# Fitting an antibody to a bacterial DUF3781 protein

The surface this antibody Fv covers is made of two helical stretches and neighboring loops, with charged side chains scattered around a few hydrophobic ones. It belongs to a bacterial DUF3781 domain-containing protein. Nothing here is measured: all structures and outcomes are computed predictions.

Target sequence: MNKEILLSNIDKIHTTKMGMDRIKKNLKLNTNDIIEYCKNKILDKNCNIYKQGKNWYCEINNIRITINAYSYTIITSHTIH

Starting antibody: VH: QVQLQESGPGLVKPSETLSLTCTVSGFSIIGKNWHWVRQAPGKGLEWLGVIDEDGKTNYNTPFTSRLTISVDTSKNQFSLKLSSVTAADTAVYYCAREKVQGLAHWGQGTLVTVSS VL: EIVLTQSPDFQSVTPKEKVTITCRASQSVGIGLHWYQQKPDQSPKLLIKHRKKLHSGIPSRFSGSGSGTDFTLTINSLEAEDAATYYCQQSESSIETFGQGTKLEIK

Modelled complex:
């Protein structure tokens, strides 16, 4: 139910240039379209999305994407085990 | 500018395999979602399937046993193979690039006729 | 499978009229509802993504609305070049589907 708020605001999701470089490194991505990659993961039907504190957490295929719930800034993205 | 171009035989015999390639130019195929859609003459659009940014495929239910979508990153291409074709598979075949769910870029389409 | 049913199948229209096309889904599709235009002998063209977001380069006379299962494409002063077939498409399911299409012809 709460995830509709994040999904309805998918177009607001962004990060900084340094954030893009960090996400690419942490997730070992081969694309430069980092924000598109993250949005595709968030919209995947198998993505588990929940809000905790000031952040959205989006978990799929051992990847976690953390998004500030007010600014829609991607804070971190990394693999989880 | 992104361009997609379908290529392959325009005529395929019944029971054989329909094989098409989509060549992507202006941008890398890596990390993106790639679709095949077809349209029988005078009919509507029919979604065939997708290969996602991680190489995972989803196929429309009637095609799960006959359809293969694959990517060749070295050639910046993705492809469609549809086995055991019949006249019902006669259609214009489109490749398309998804941009966050919307199919934002389409090839020009290629007609494939299934006939003896 | 999520079935999308468009209405009407055909409409004969006069330039400058407001035109409304509907798309009804057999179950909720969330934000995953998109609209395409296809002119004769051309590839489909994305008009609207995620119910209401106008795609880059699409004239502002096109708009989308709706939620859940009921969606509308509006052309708010039809131009002759808008004669085409219009499709809705859902991407909520891993098995994606198109509506059957709505053909607009100029009267």
């Amino acid at each position: 139910m709460n995830k509709e708020i994040l999904l309805s605001n998918i177009d607001k999701i962004h990060t900084t240039k340094m954030g893009m470089d960090r996400i690419k490194k942490n997730l070992k991505l081969n694309t430069n379209d980092i924000i598109e990659y993250c949005k595709n993961k968030i919209l995947d039907k198998n993505c588990n999305i929940y809000k905790q504190g000031k952040n959205w957490y989006c978990e799929i295929n051992n990847i976690r994407i953390t998004i500030n719930a007010y600014s829609y800034t991607i804070i971190t993205s990394h693999t989880i085990h | 500018q992104v361009q997609l171009q379908e290529s392959g035989p325009g005529l395929v015999k019944p029971s054989e395999t329909l094989s098409l390639t989509c060549t992507v130019s202006g941008f890398s195929i890596i990390g993106k979602n790639w679709h095949w859609v077809r349209q029988a003459p005078g009919k509507g659009l029919e979604w065939l399937g997708v290969i996602d940014e991680d190489g995972k495929t989803n196929y429309n239910t009637p095609f799960t046993s006959r359809l293969t979508i694959s990517v060749d990153t070295s050639k910046n291409q993705f492809s469609l193979k549809l086995s055991s074709v019949t006249a019902a598979d006669t259609a214009v075949y489109y490749c398309a690039r998804e941009k966050v769910q919307g199919l934002a870029h389409w090839g020009q389409g290629t007609l494939v006729t299934v006939s003896s | 499978e999520i079935v999308l049913t468009q209405s009407p199948d055909f409409q004969s229209v006069t330039p400058k009229e407001k035109v409304t096309i509907t798309c009804r889904a057999s179950q909720s599709v969330g934000i995953g509802l998109h609209w395409y235009q296809q002119k004769p002998d051309q590839s489909p063209k994305l008009l609207i993504k995620h119910r209401k977001k106008l795609h880059s380069g699409i004239p502002s006379r096109f708009s989308g609305s709706g939620s859940g299962t009921d969606f509308t494409l509006t052309i708010n002063s039809l131009e002759a070049e808008d004669a085409a077939t219009y499709y809705c498409q859902q991407s909520e399911s891993s098995i994606e589907t198109f509506g059957q299409g709505t053909k607009l012809e100029i009267k």

H: and L: mark the antibody's heavy and light chains, and target residues have no prefix. Numbering runs sequentially along each chain. Each candidate is built on, and compared with, the best design so far, called the template.

## H:Asn33Gln, H:Val100Ala and L:His50Asp

Problem: Is this trio a predicted upgrade over the starting template?

Solution: No, it's a large predicted downgrade. In the template, H:Val100 in CDR-H3 rests against Lys39, H:Asn33 in CDR-H1 grazes Asn40, and L:His50 in CDR-L2 brushes Ile10, Asp11 and Leu43. The candidate cannot be placed reliably on the target. Lost packing or a new acid near Asp11 could be responsible, but no mutation can be singled out.

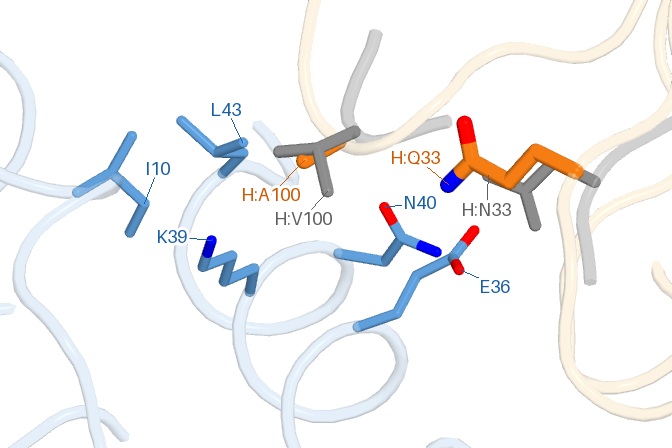
H:Val100Ala and H:Asn33Gln near Glu36, Lys39 and Asn40, with old side chains in gray, new ones in orange and target residues in blue. These views use one predicted model apiece and draw its polar contacts as dashes; the text goes by what most predictions agree on, which may be fewer bonds.

## H:Glu53Asp

Problem: Is H:Glu53Asp likely to harm binding?

Solution: No, it's likely neutral, and the template stays. The shorter acid in CDR-H2 keeps the salt bridge to Lys41 but stops packing against Tyr37 and Lys41, while H:Asp54 loses its hydrogen bond to Tyr37. Those lost contacts appear dispensable here.

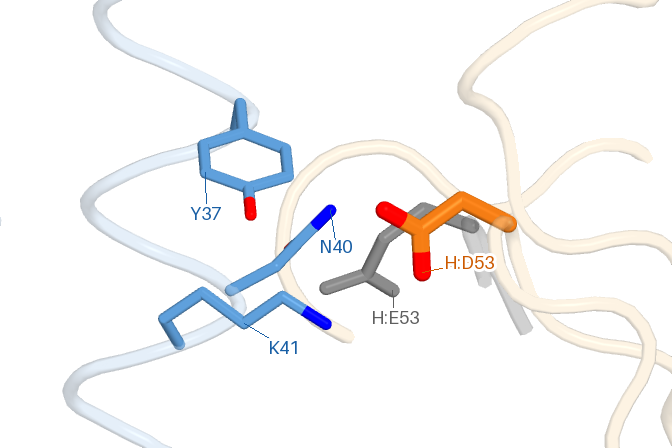
H:Glu53Asp beside Tyr37, Asn40 and Lys41.

## H:Phe27Gly, H:Trp34Phe and L:Gly30Arg

Problem: Does predicted binding survive these three mutations intact?

Solution: Yes, and it's predicted to improve, making this the new template. In CDR-L1, where glycine made no lasting contact, L:Arg30 lies against Leu7 and Lys45 and hydrogen-bonds to the Leu43 backbone, despite the nearby positive charge of Lys3.

In CDR-H1, H:Phe27Gly removes a faint touch on Asp33, and neither H:Trp34 nor H:Phe34 engages the target. Elsewhere, H:Asn33 gains a hydrogen bond to Asn40 and H:Arg97 a salt bridge to Asp33. This candidate alone cannot apportion the credit.

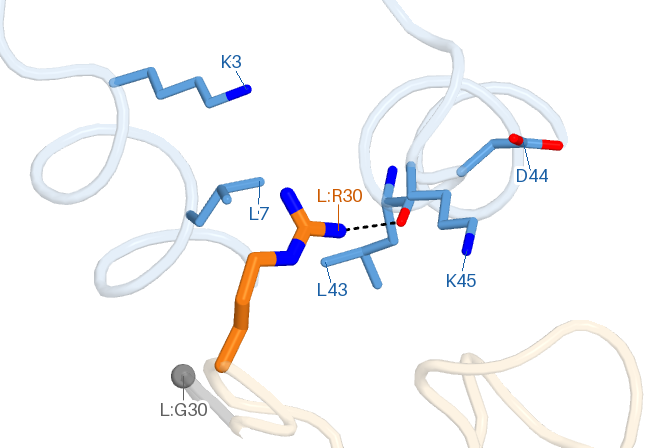
L:Gly30Arg among Lys3, Leu7, Leu43 and Lys45.

## L:Arg30Gly

Problem: Is L:Arg30Gly a predicted upgrade over the template?

Solution: No, it's a computed downgrade, so arginine stays. Returning to glycine relieves the charge conflict with Lys3 but gives up the packing and the backbone hydrogen bond. Because both heavy-chain mutations remain, this reversal shows that the arginine makes a contribution of its own.

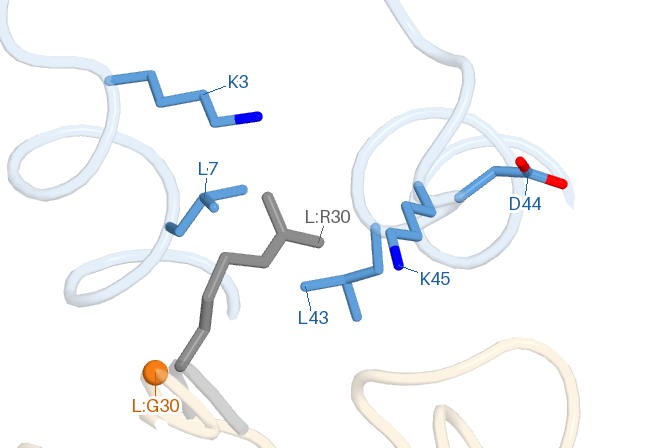
L:Arg30Gly with Lys3, Leu7, Leu43 and Lys45.

## H:Arg97His, H:Gln101Ser and L:Lys53Arg

Problem: Is this combination likely to harm binding?

Solution: Yes, it's likely very harmful, and it is set aside. In the template's CDR-H3, H:Arg97 pairs with Asp33 and Glu36 while H:Gln101 leans on Leu43. In CDR-L2, L:Lys53 pairs with Asp11. No trustworthy bound arrangement emerges for the candidate. Histidine, shorter and mostly uncharged, would plausibly lose arginine's salt bridges, though the three effects are entangled.

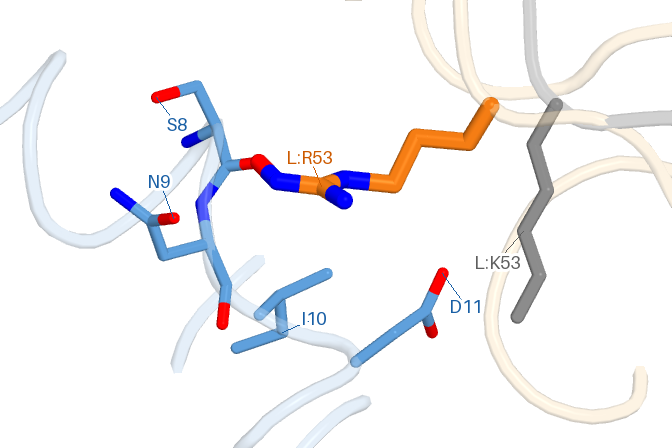
L:Lys53Arg near Ser8, Asn9, Ile10 and Asp11.

## H:Gly31Tyr, H:Lys99His and H:Gln101Met

Problem: Does modelled binding survive this set intact?

Solution: No, it's predicted to weaken sharply, and the template stands. Beforehand, H:Gly31 in CDR-H1 skims Thr31 and Tyr37, H:Lys99 in CDR-H3 just reaches Glu36, and H:Gln101 contacts Leu43. Afterward, the antibody's placement is too uncertain to read. Tyrosine may not fit where glycine sits, but either of the other mutations could also be at fault.

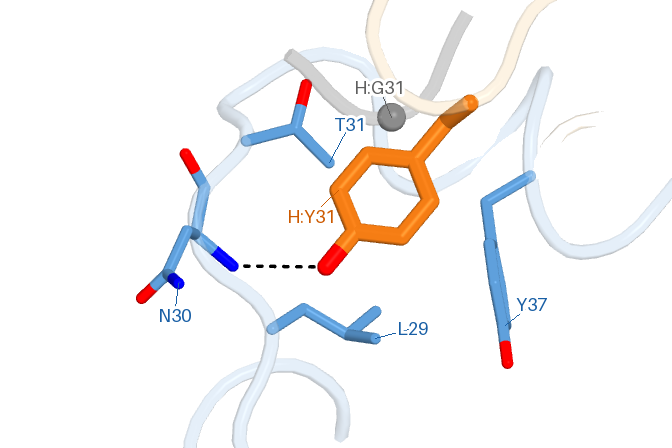
H:Gly31Tyr beside Leu29, Asn30, Thr31 and Tyr37.

## H:Asn33Arg

Problem: Is H:Asn33Arg an upgrade for predicted binding?

Solution: Yes, it's a large predicted upgrade and becomes the template. This CDR-H1 position trades a hydrogen bond to Asn40 for packing against the same residue. Meanwhile, H:Arg97 loses its salt bridge to Asp33 and H:Val100 its contact with Glu36. Arginine's length may fill the space better, but the contacts do not explain a gain this big.

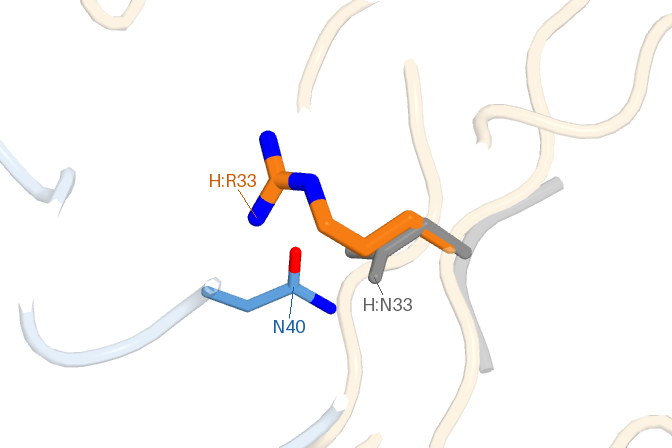
H:Asn33Arg next to Asn40.

## H:Lys32Ser

Problem: Is H:Lys32Ser likely to harm binding?

Solution: Yes, it's likely harmful, so lysine is kept. H:Lys32 in CDR-H1 lies against Asp33 and forms a salt bridge with it, whereas serine holds no stable contact. A short, neutral side chain presumably lacks both the reach and the charge for this acidic spot.

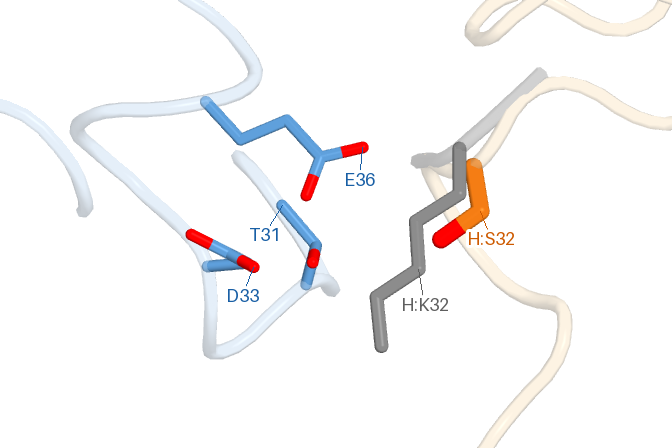
H:Lys32Ser near Thr31, Asp33 and Glu36.

## L:Ser94Tyr

Problem: Does predicted binding survive L:Ser94Tyr intact?

Solution: Yes, and modelled binding improves, so tyrosine joins the template. Serine at this CDR-L3 position has no persistent partner. Tyrosine settles against Asp44, Lys45 and Asn46 and hydrogen-bonds to Asp44 and Asn46. A broad ring tipped with a hydroxyl seems well suited to this polar loop.

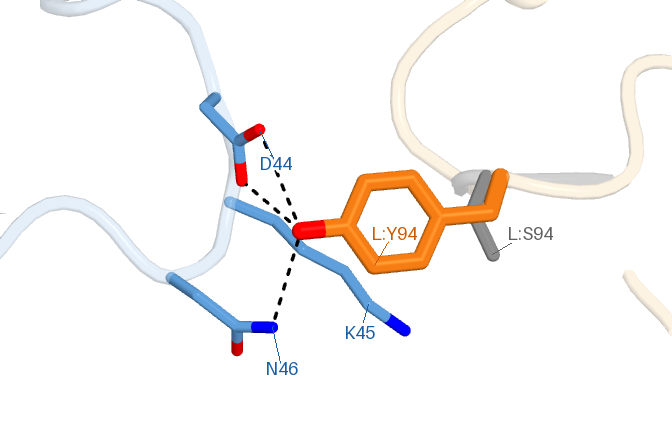
L:Ser94Tyr alongside Asp44, Lys45 and Asn46.

## L:Arg30Met

Problem: Is L:Arg30Met a predicted upgrade over the template?

Solution: No, it's predicted to be a sideways move, and arginine remains. Methionine gives up the Leu7 contact and the hydrogen bond to the Leu43 backbone, but it removes the charge conflict and packs against Lys3 and Glu4. Given glycine's poorer showing, a long side chain that reaches the target seems to matter more than charge.

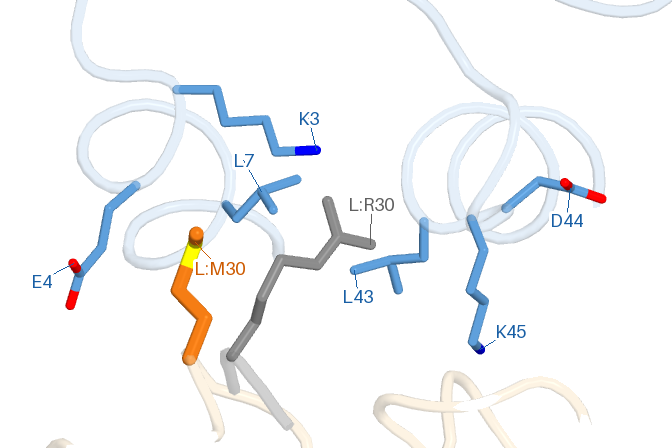
L:Arg30Met among Lys3, Glu4, Leu7 and Leu43.

## H:Gln101Leu

Problem: Is H:Gln101Leu likely to harm binding?

Solution: Yes, it's expected to do harm, and glutamine stays. Both side chains rest on Leu43, so the contacts leave the loss unexplained. Facing a target leucine evidently does not guarantee that a more hydrophobic residue will help.

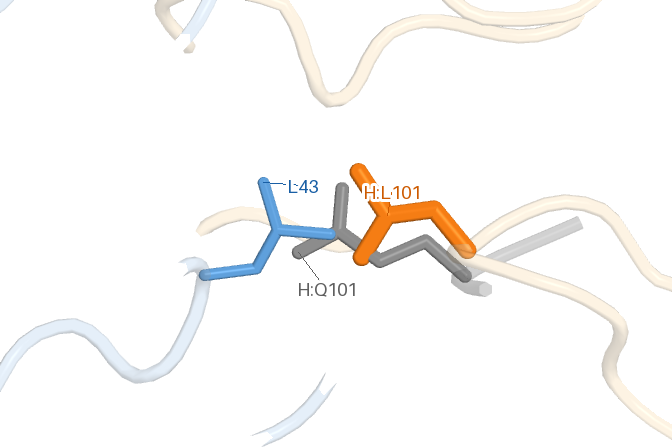
H:Gln101Leu next to Leu43.

## H:Glu53Gln

Problem: Does computed binding survive H:Glu53Gln intact?

Solution: Yes, it's predicted to hold level, leaving the template unchanged. Glutamine loses the salt bridge and packing with Lys41 but stays against Tyr37, hydrogen-bonds to its backbone, and adds packing and a hydrogen bond with Asn40. Elsewhere, H:Val100 picks up Glu36 and L:Tyr94 stops packing against Asn46. The new polar contacts may offset the lost charge pair.

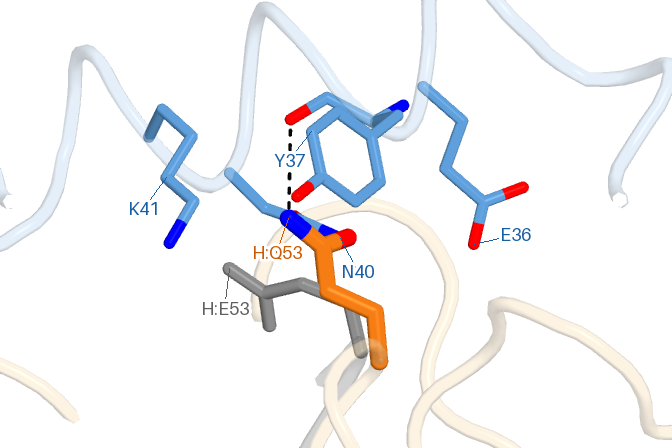
H:Glu53Gln with Glu36, Tyr37, Asn40 and Lys41.

## H:Lys32Arg

Problem: Is H:Lys32Arg an upgrade for modelled binding?

Solution: No, the prediction is a sideways move, so lysine remains. Arginine preserves the salt bridge to Asp33, though not the packing. Together with the serine result, this suggests that the position needs a positive charge within reach of Asp33.

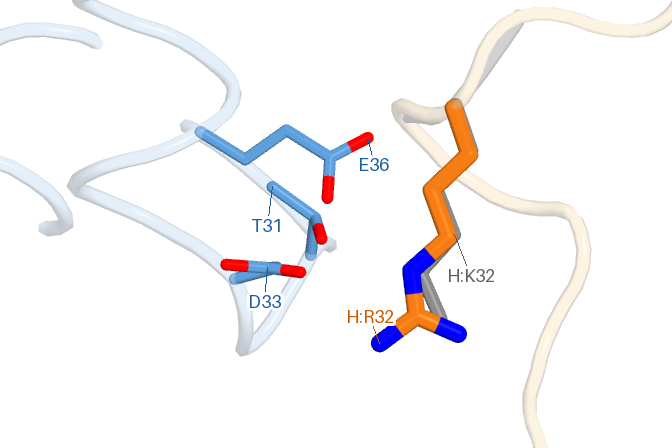
H:Lys32Arg near Thr31, Asp33 and Glu36.

## L:Arg51Asn

Problem: Is L:Arg51Asn likely to harm binding?

Solution: No, it's likely neutral, and the template keeps arginine. L:Arg51 in CDR-L2 forms a salt bridge to Glu4 and a hydrogen bond to Ser8, and asparagine maintains neither. These contacts may be worth little more than the interactions with water that they replace.

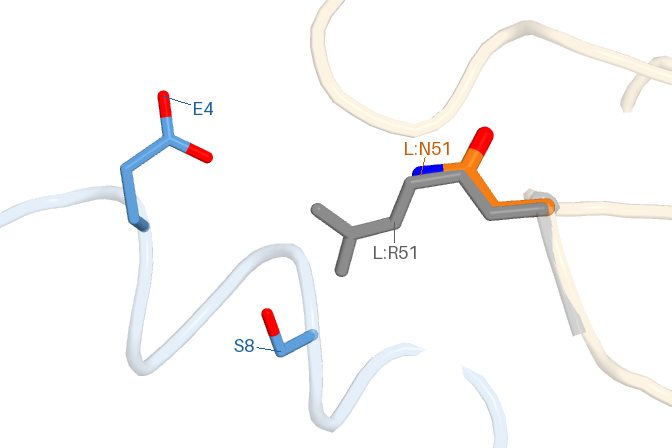
L:Arg51Asn beside Glu4 and Ser8.

## L:Lys53Arg

Problem: Does predicted binding survive L:Lys53Arg on its own?

Solution: Yes, it's expected to stay intact, with no change of template. Arginine reproduces lysine's packing and salt bridge with Asp11, so either base seems to serve. That points to H:Arg97His, H:Gln101Ser or both as the trouble in the earlier trio, although the template has changed since then.

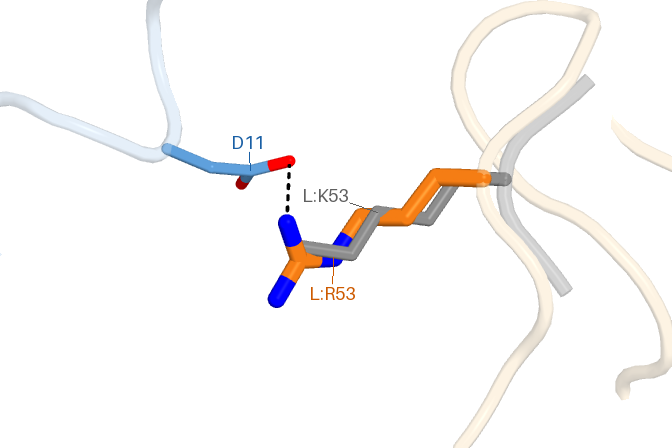
L:Lys53Arg next to Asp11.

## L:Tyr94Leu

Problem: Is L:Tyr94Leu a predicted upgrade over the template?

Solution: No, it's a modelled downgrade, and tyrosine is retained. Leucine loses the hydrogen bonds and packing along Asp44, Lys45 and Asn46. Neither serine's hydroxyl nor leucine's bulk engages this loop, which suggests that it takes reach and polarity together.

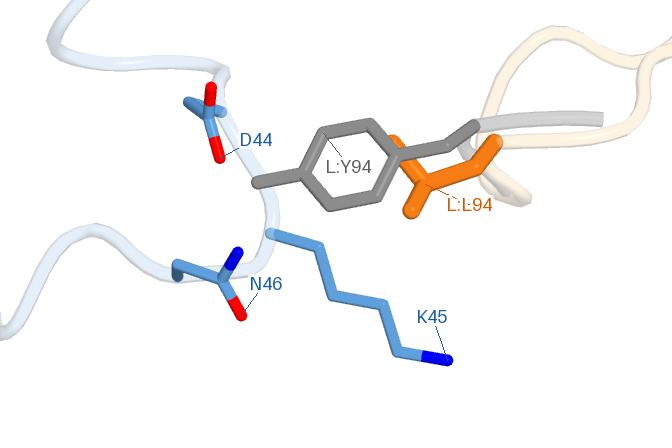
L:Tyr94Leu alongside Asp44, Lys45 and Asn46.

## H:Asp54Phe

Problem: Is H:Asp54Phe likely to harm binding?

Solution: Yes, it's likely harmful, so aspartate stays in CDR-H2. Phenylalanine still lies against Tyr37 but loses the hydrogen bond to it and the salt bridge to Lys41. That hydrogen bond also disappears with H:Glu53Asp at no clear cost, making the salt bridge the stronger suspect.

Shifts nearby may contribute too. H:Lys32 and H:Val100 gain contacts with Glu36, but the H:Ile30 backbone loses its hydrogen bond to Thr31, H:Arg33 its packing with Asn40, and H:Glu53 its packing with Tyr37.

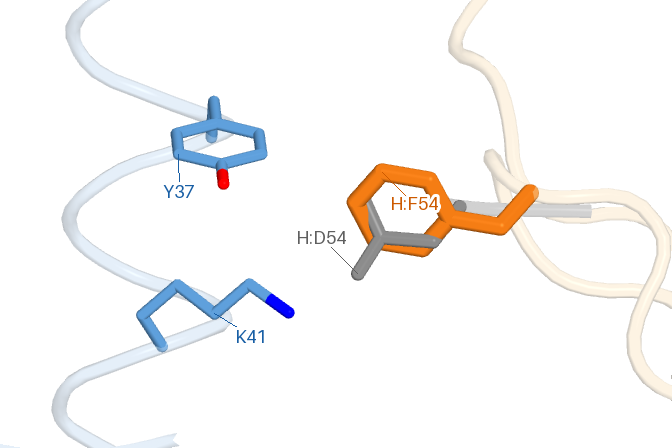
H:Asp54Phe beside Tyr37 and Lys41.

## The overall best design

The top-ranked design carries H:Phe27Gly, H:Asn33Arg, H:Trp34Phe, L:Gly30Arg and L:Ser94Tyr. It is predicted to bind far better than the start, and its interface is modelled with confidence.

Final sequence: VH: QVQLQESGPGLVKPSETLSLTCTVSGGSIIGKRFHWVRQAPGKGLEWLGVIDEDGKTNYNTPFTSRLTISVDTSKNQFSLKLSSVTAADTAVYYCAREKVQGLAHWGQGTLVTVSS VL: EIVLTQSPDFQSVTPKEKVTITCRASQSVRIGLHWYQQKPDQSPKLLIKHRKKLHSGIPSRFSGSGSGTDFTLTINSLEAEDAATYYCQQSESYIETFGQGTKLEIK

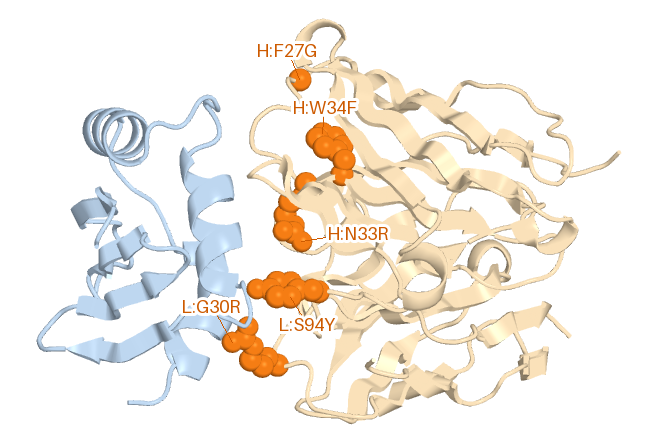
The whole final complex, with the target in pale blue, the antibody in pale orange and side chains that differ from the start as orange spheres.

## What this target wants from a binder

On the heavy chain, the predictions favor H:Arg33 against Asn40, a base such as H:Lys32 facing Asp33, and the acid H:Asp54 facing Lys41. H:Gln101 is preferred to leucine beside Leu43. H:Arg97 at Glu36 and H:Val100 at Lys39 look worth keeping, though neither is varied alone.

On the light chain, they favor L:Tyr94 along the loop from Asp44 to Asn46, a long side chain such as L:Arg30 or L:Met30 at the N-terminal helix, and either L:Lys53 or L:Arg53 opposite Asp11. L:Ile31 covers Leu7 and Leu43, but its importance is untested.

Not every salt bridge appears essential: H:Glu53 accepts glutamine, and L:Arg51 accepts asparagine. What the predictions discourage is shrinking H:Lys32 or L:Arg30 until it no longer reaches the target, and replacing H:Asp54, H:Gln101 or L:Tyr94 with a purely hydrophobic side chain.